# Mutating an antibody Fv against a peptidase M15A protein

The target is a peptidase M15A C-terminal domain-containing protein: MLNKYFKRKEFACRCGCGTSTVDAELLQVVTDVREHFGVPVVITSGHRCSNHNRRVGGAASSMHMTGKAADIKVSGVLPSTVATYLEEKYPSQYGIGRYNSFTHIDVRDGKARWRG

The starting Fv, with VH and VL each numbered sequentially: VH: EVQLLESGGGLVQPGGSLRLSCAASGFTFSNFRMSWVRQAPGKGLEWVSSISAGGGTTYYADSVKGRFTISRDNSKNTLYLQMNSLRAEDTAVYYCARREIPESPNAELKEVWGQGTTVTVSS VL: QAVLTQPASLSASPGASASLTCTLRSGLSLGAYPVYWYQQKPGSPPQYLLRYFSDSLKQQGSGVPSRFSGSKDASANAGILLISGLQSEDEADYYCMILYNNRWVFGGGTKLTVL

Every structure and every change in binding described here is a computed prediction, not a measurement.

## Design 1

The starting Fv, our first reference, receives proline in place of VL Ala32. This CDR-L1 alanine rests against target Tyr85, and its backbone hydrogen-bonds to target His36. Predicted affinity declines, so alanine stays.

The variant cannot be placed reliably on the target. Proline lacks an amide hydrogen and restricts the backbone, so it may disturb the hydrogen bond or the loop's shape.

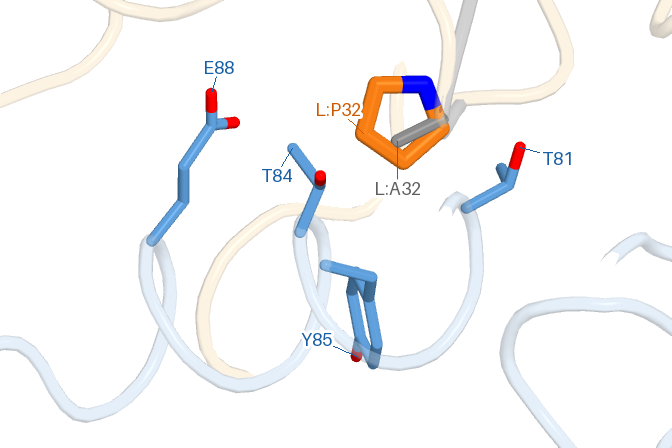
Proline (new, orange) in place of VL Ala32 (old, gray), with target Thr81, Thr84, Tyr85 and Glu88 in blue. Dashes in these pictures mark polar contacts in a single prediction; only those that persist from model to model count as bonds in the text.

## Design 2

Lysine goes in place of VL Gly27, a CDR-L1 residue that only grazes target Glu88. The modelled hold on the target loosens, and the mutation is dropped.

No dependable binding geometry emerges. The loop may need glycine's flexibility or small size here.

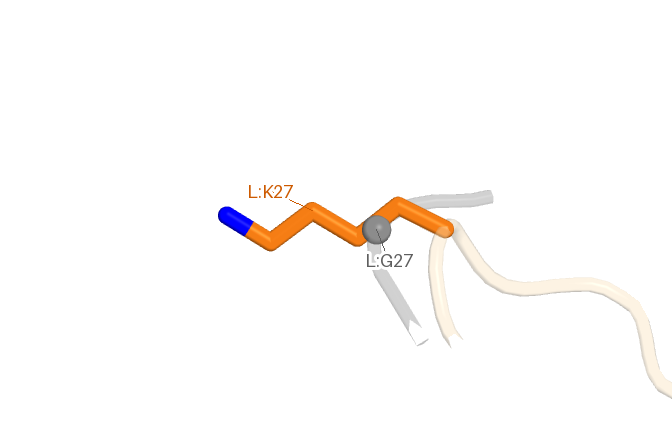
Lysine in place of VL Gly27, with no target residue near enough to show.

## Design 3

Phenylalanine in place of VL Tyr100 removes a hydroxyl from a CDR-L3 residue that brushes target Glu88. The predicted interface is better, and this design becomes the reference.

Phenylalanine touches Glu88 just as lightly, so contacts do not explain the gain. Perhaps the hydroxyl was partly shielded from water without a good partner.

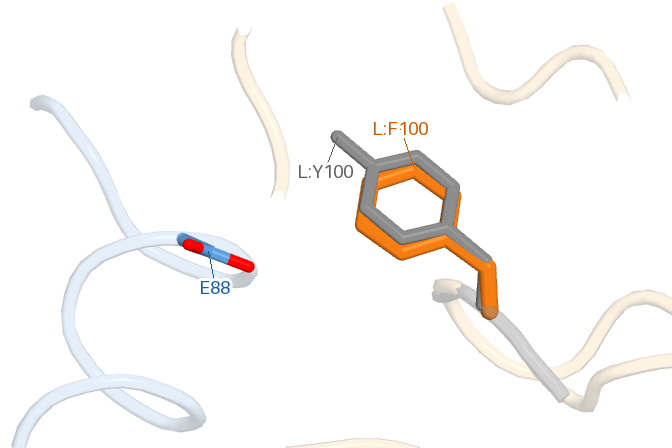
Phenylalanine in place of VL Tyr100, beside target Glu88.

## Design 4

In CDR-L2, glutamate goes in place of VL Leu57, which lies against target loop residues Val39 and Gly76. Computed affinity falls sharply, so leucine is kept.

The variant's placement is uncertain. Valine and glycine offer no charge to pair with, so taking a carboxylate out of water here is probably costly.

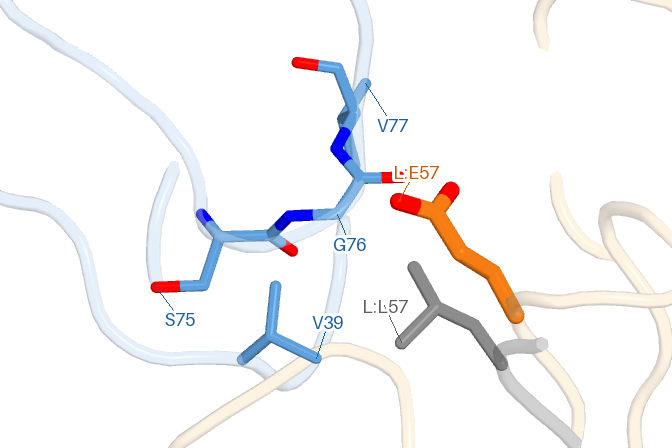
Glutamate in place of VL Leu57, overlaid on the reference pose with target Val39, Ser75, Gly76 and Val77.

## Design 5

Serine in place of VH Glu103 shortens a CDR-H3 residue that skims target Arg34 and Pro40. The predicted hold tightens, and serine joins the reference.

The same faint contacts persist, leaving the cause unclear. A small neutral side chain may be easier to accommodate than a charge with no steady salt bridge.

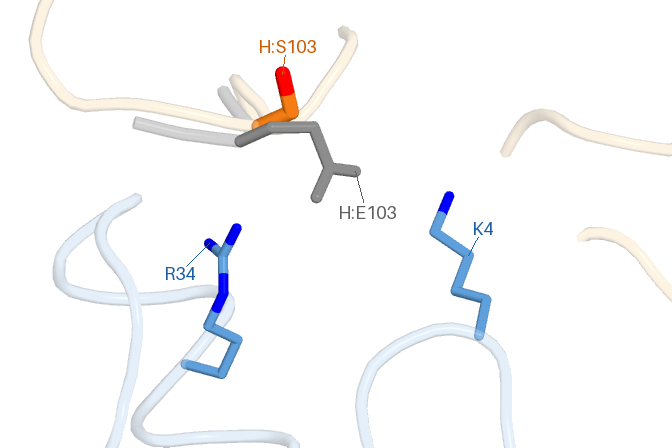
Serine in place of VH Glu103, with target Lys4 and Arg34.

## Design 6

Arginine goes in place of VH Thr57, a CDR-H2 residue with no lasting target contact. The modelled interface is about as good as that of the reference, which stands.

Arginine reaches target Gln28, leaning on it and forming a hydrogen bond. The cost of immobilizing a long side chain may cancel the benefit.

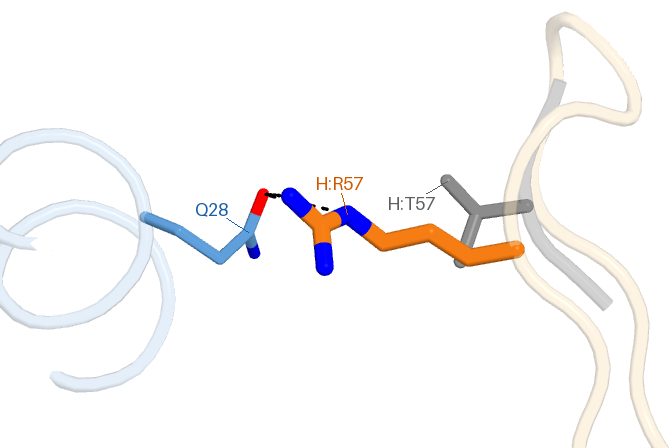
Arginine in place of VH Thr57, with target Gln28.

## Design 7

Isoleucine goes in place of VL Leu28, which sits in CDR-L1 against Glu88 on a target helix. Predicted affinity drops steeply, and leucine remains.

There is no trustworthy model of this complex. Isoleucine is as hydrophobic as leucine but branches nearer the backbone, which could crowd the loop.

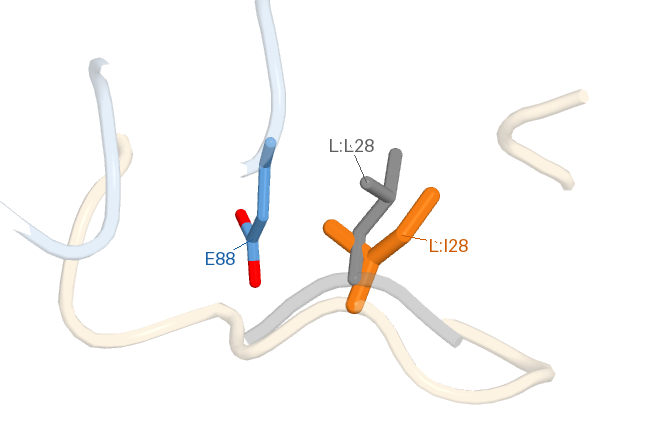
Isoleucine in place of VL Leu28, with target Glu88.

## Design 8

Tyrosine in place of VL Phe100 restores the hydroxyl to a ring in slight contact with target Glu88. The expected hold is looser, so phenylalanine stays.

Contact with Glu88 remains marginal. The reversal agrees with design 3 and suggests that the hydroxyl itself is unfavorable.

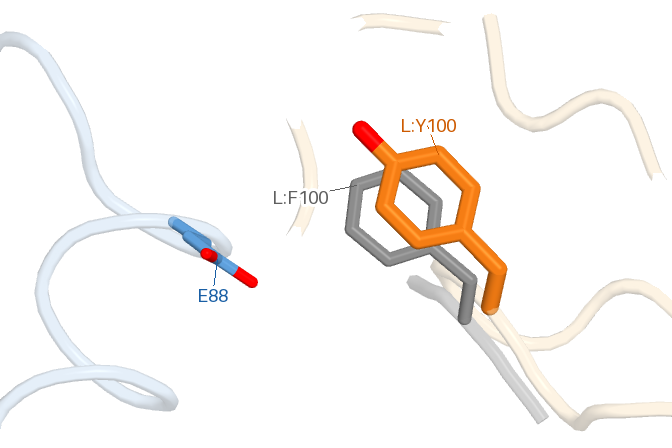
Tyrosine in place of VL Phe100, beside target Glu88.

## Design 9

Aspartate goes in place of VH Asn106, a CDR-H3 residue that does not consistently touch the target. The computed interface is far worse, and the reference is unchanged.

Aspartate makes no steady contact either, but a hydrogen bond between VL Ser29 and target Glu88 disappears. The new charge may act indirectly, by altering the loop or how the Fv sits.

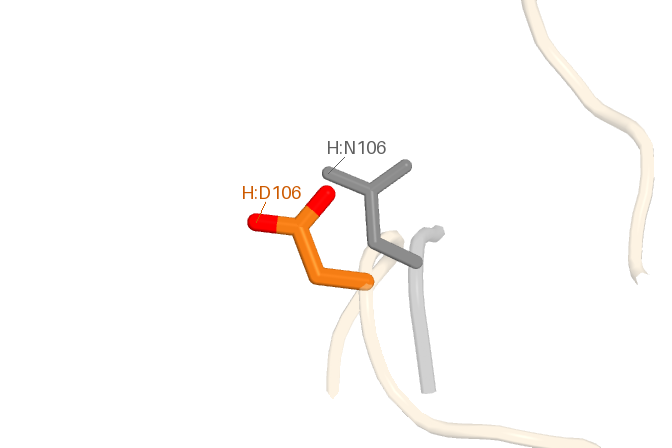
Aspartate in place of VH Asn106, with no target residue close enough to draw.

## Design 10

Leucine goes in place of VH Pro102, a CDR-H3 residue whose backbone hydrogen-bonds to target Arg34. Predicted affinity holds about steady, and proline is retained.

Leucine keeps that bond and adds a main-chain bond with target Gly38, while VH Arg99 gains one to the backbone of target Glu35. Losing proline's rigidity may offset these additions.

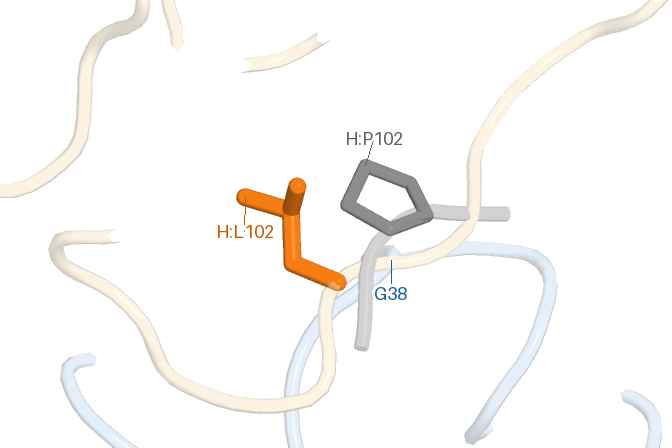
Leucine in place of VH Pro102, with target Gly38.

## Design 11

Leucine in place of VL Phe100 removes the ring that grazes target Glu88. The modelled hold weakens, so the reference keeps phenylalanine.

Leucine has no stable target contact, although VL Asn102 gains a hydrogen bond to target Lys89. Taken with the tyrosine results, this suggests a preference for a nonpolar aromatic ring, perhaps to support the neighboring loops.

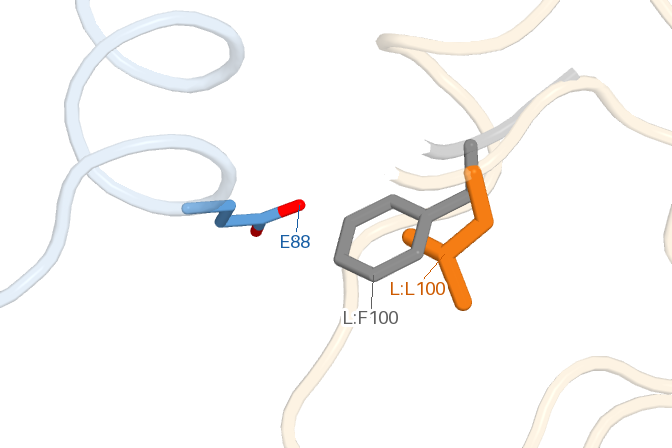
Leucine in place of VL Phe100, with target Glu88.

## Design 12

In CDR-H1, tyrosine goes in place of VH Arg33, which forms a salt bridge with Glu35 on a target helix. The predicted interface is far better, making this the new reference.

Tyrosine only brushes Glu35, while VH Pro102 now settles against target Gly38. These contacts hardly account for so large a gain. The salt bridge may not have repaid the cost of desolvating arginine, and the ring may help CDR-H3 seat itself.

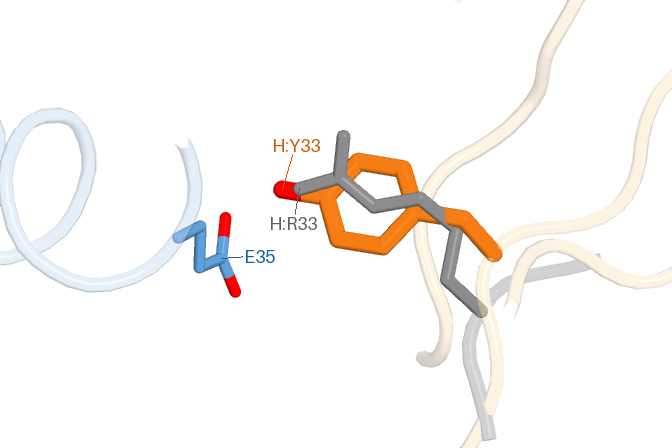
Tyrosine in place of VH Arg33, with target Glu35.

## Design 13

The updated reference receives isoleucine in place of VL Leu28, which still rests on target Glu88. Computed affinity declines sharply, and the mutation is discarded.

As in design 7, no reliable pose is found. The same result in two backgrounds suggests that leucine's particular shape matters.

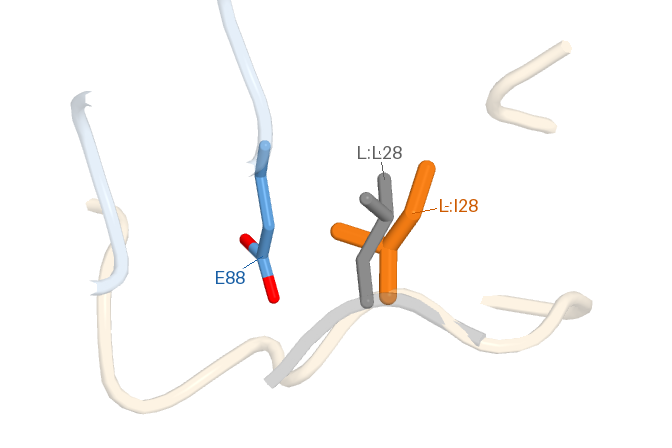
Isoleucine in place of VL Leu28, near target Glu88.

## Design 14

Arginine goes in place of VL Tyr33. This CDR-L1 tyrosine spans two target helices, nestling against His36 and Tyr85 and hydrogen-bonding to Glu88. The predicted hold is much looser, so tyrosine stays.

Arginine's contacts cannot be assigned with confidence. It could in principle pair with Glu88, but it probably cannot replace a ring fitted against two aromatic residues.

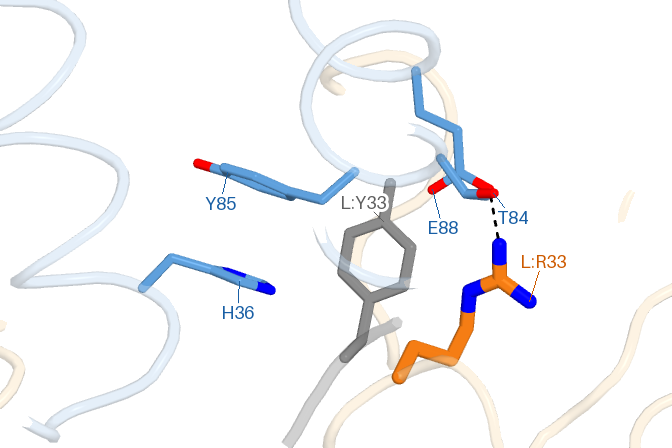
Arginine in place of VL Tyr33, with target His36, Thr84, Tyr85 and Glu88.

## Design 15

With VH Tyr33 now present, leucine goes in place of VH Pro102, which lies against target Gly38. The modelled interface is far worse than that of the reference, and proline is kept.

Leucine's backbone bonds to target Arg34 and Gly38, and VH Ile101 gains contact with target Tyr5 and Gly38. However, VH Pro105 shifts from target Val39 to Ser75, and VL Arg51 loses its bond to the backbone of target His36. This mutation was neutral in design 10, so VH Tyr33 seems to favor a loop arrangement that depends on proline.

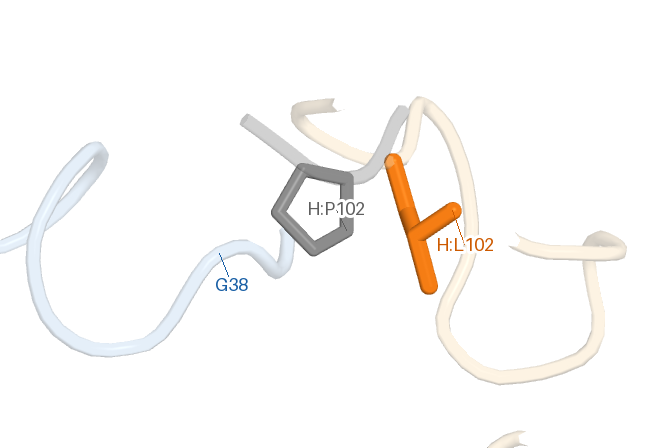
Leucine in place of VH Pro102, near target Gly38.

## Design 16

The same reference receives arginine in place of VH Thr57, which still has no steady target contact. Predicted affinity is essentially unchanged, and threonine stays.

Arginine now rests on target Gln28 and forms salt bridges with target Asp32 and Glu35. As in design 6, the new contacts may only repay the cost of ordering and desolvating the side chain.

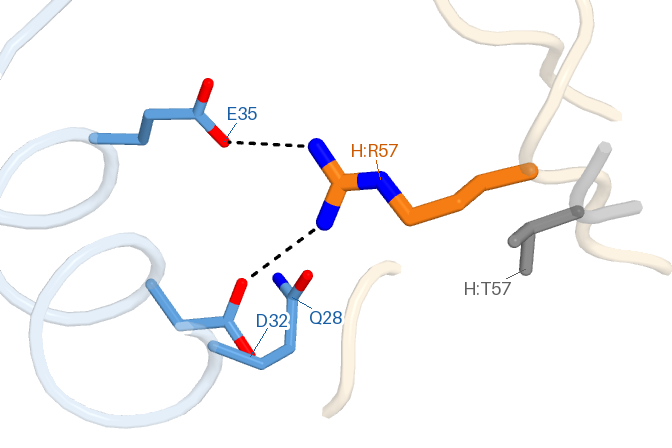
Arginine in place of VH Thr57, with target Gln28, Asp32 and Glu35.

## The best design and what the target favors

Design 12 is the best overall and is predicted to bind far better than the starting Fv. It carries phenylalanine in place of VL Tyr100, serine in place of VH Glu103 and tyrosine in place of VH Arg33.

Its sequence: VH: EVQLLESGGGLVQPGGSLRLSCAASGFTFSNFYMSWVRQAPGKGLEWVSSISAGGGTTYYADSVKGRFTISRDNSKNTLYLQMNSLRAEDTAVYYCARREIPSSPNAELKEVWGQGTTVTVSS VL: QAVLTQPASLSASPGASASLTCTLRSGLSLGAYPVYWYQQKPGSPPQYLLRYFSDSLKQQGSGVPSRFSGSKDASANAGILLISGLQSEDEADYYCMILFNNRWVFGGGTKLTVL

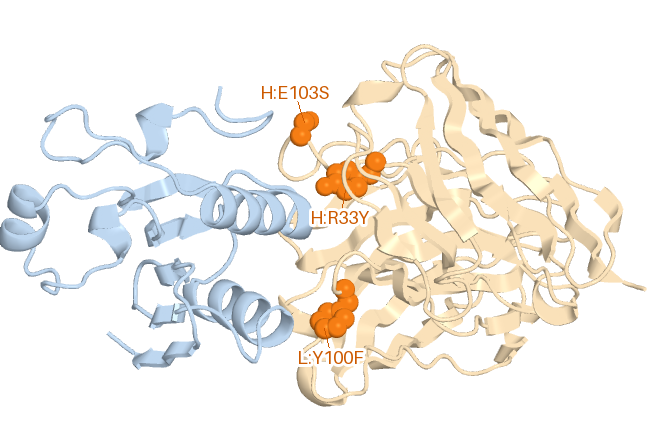
The final complex, with the target pale blue, the Fv pale orange and the mutated side chains as orange spheres.

In this confidently modelled complex, CDR-L1 carries much of the interface: VL Leu28, Ser29, Ala32, Tyr33 and Pro34 together engage target His36, Tyr85 and Glu88. VL Arg51 bonds to the target backbone at His36 and Phe37, while VL Phe53 and Leu57 cover target Phe37, Val77 and Val39. VH Ile101, Pro102 and Pro105 meet target Glu35, Gly38 and Val39, respectively.

In VL, the predictions favor keeping glycine at 27, leucine's shape at 28, alanine at 32, the tyrosine ring at 33 and a hydrophobic leucine at 57, with a hydroxyl-free aromatic ring at 100. In VH, they favor tyrosine at 33 together with proline at 102, and neutral serine and asparagine at 103 and 106.

They disfavor reshaping CDR-L1 or placing acidic residues at VL 57, VH 103 or VH 106. They also give little reason to chase polar contacts for their own sake, since all three predicted gains come from residues that end up only lightly touching the target.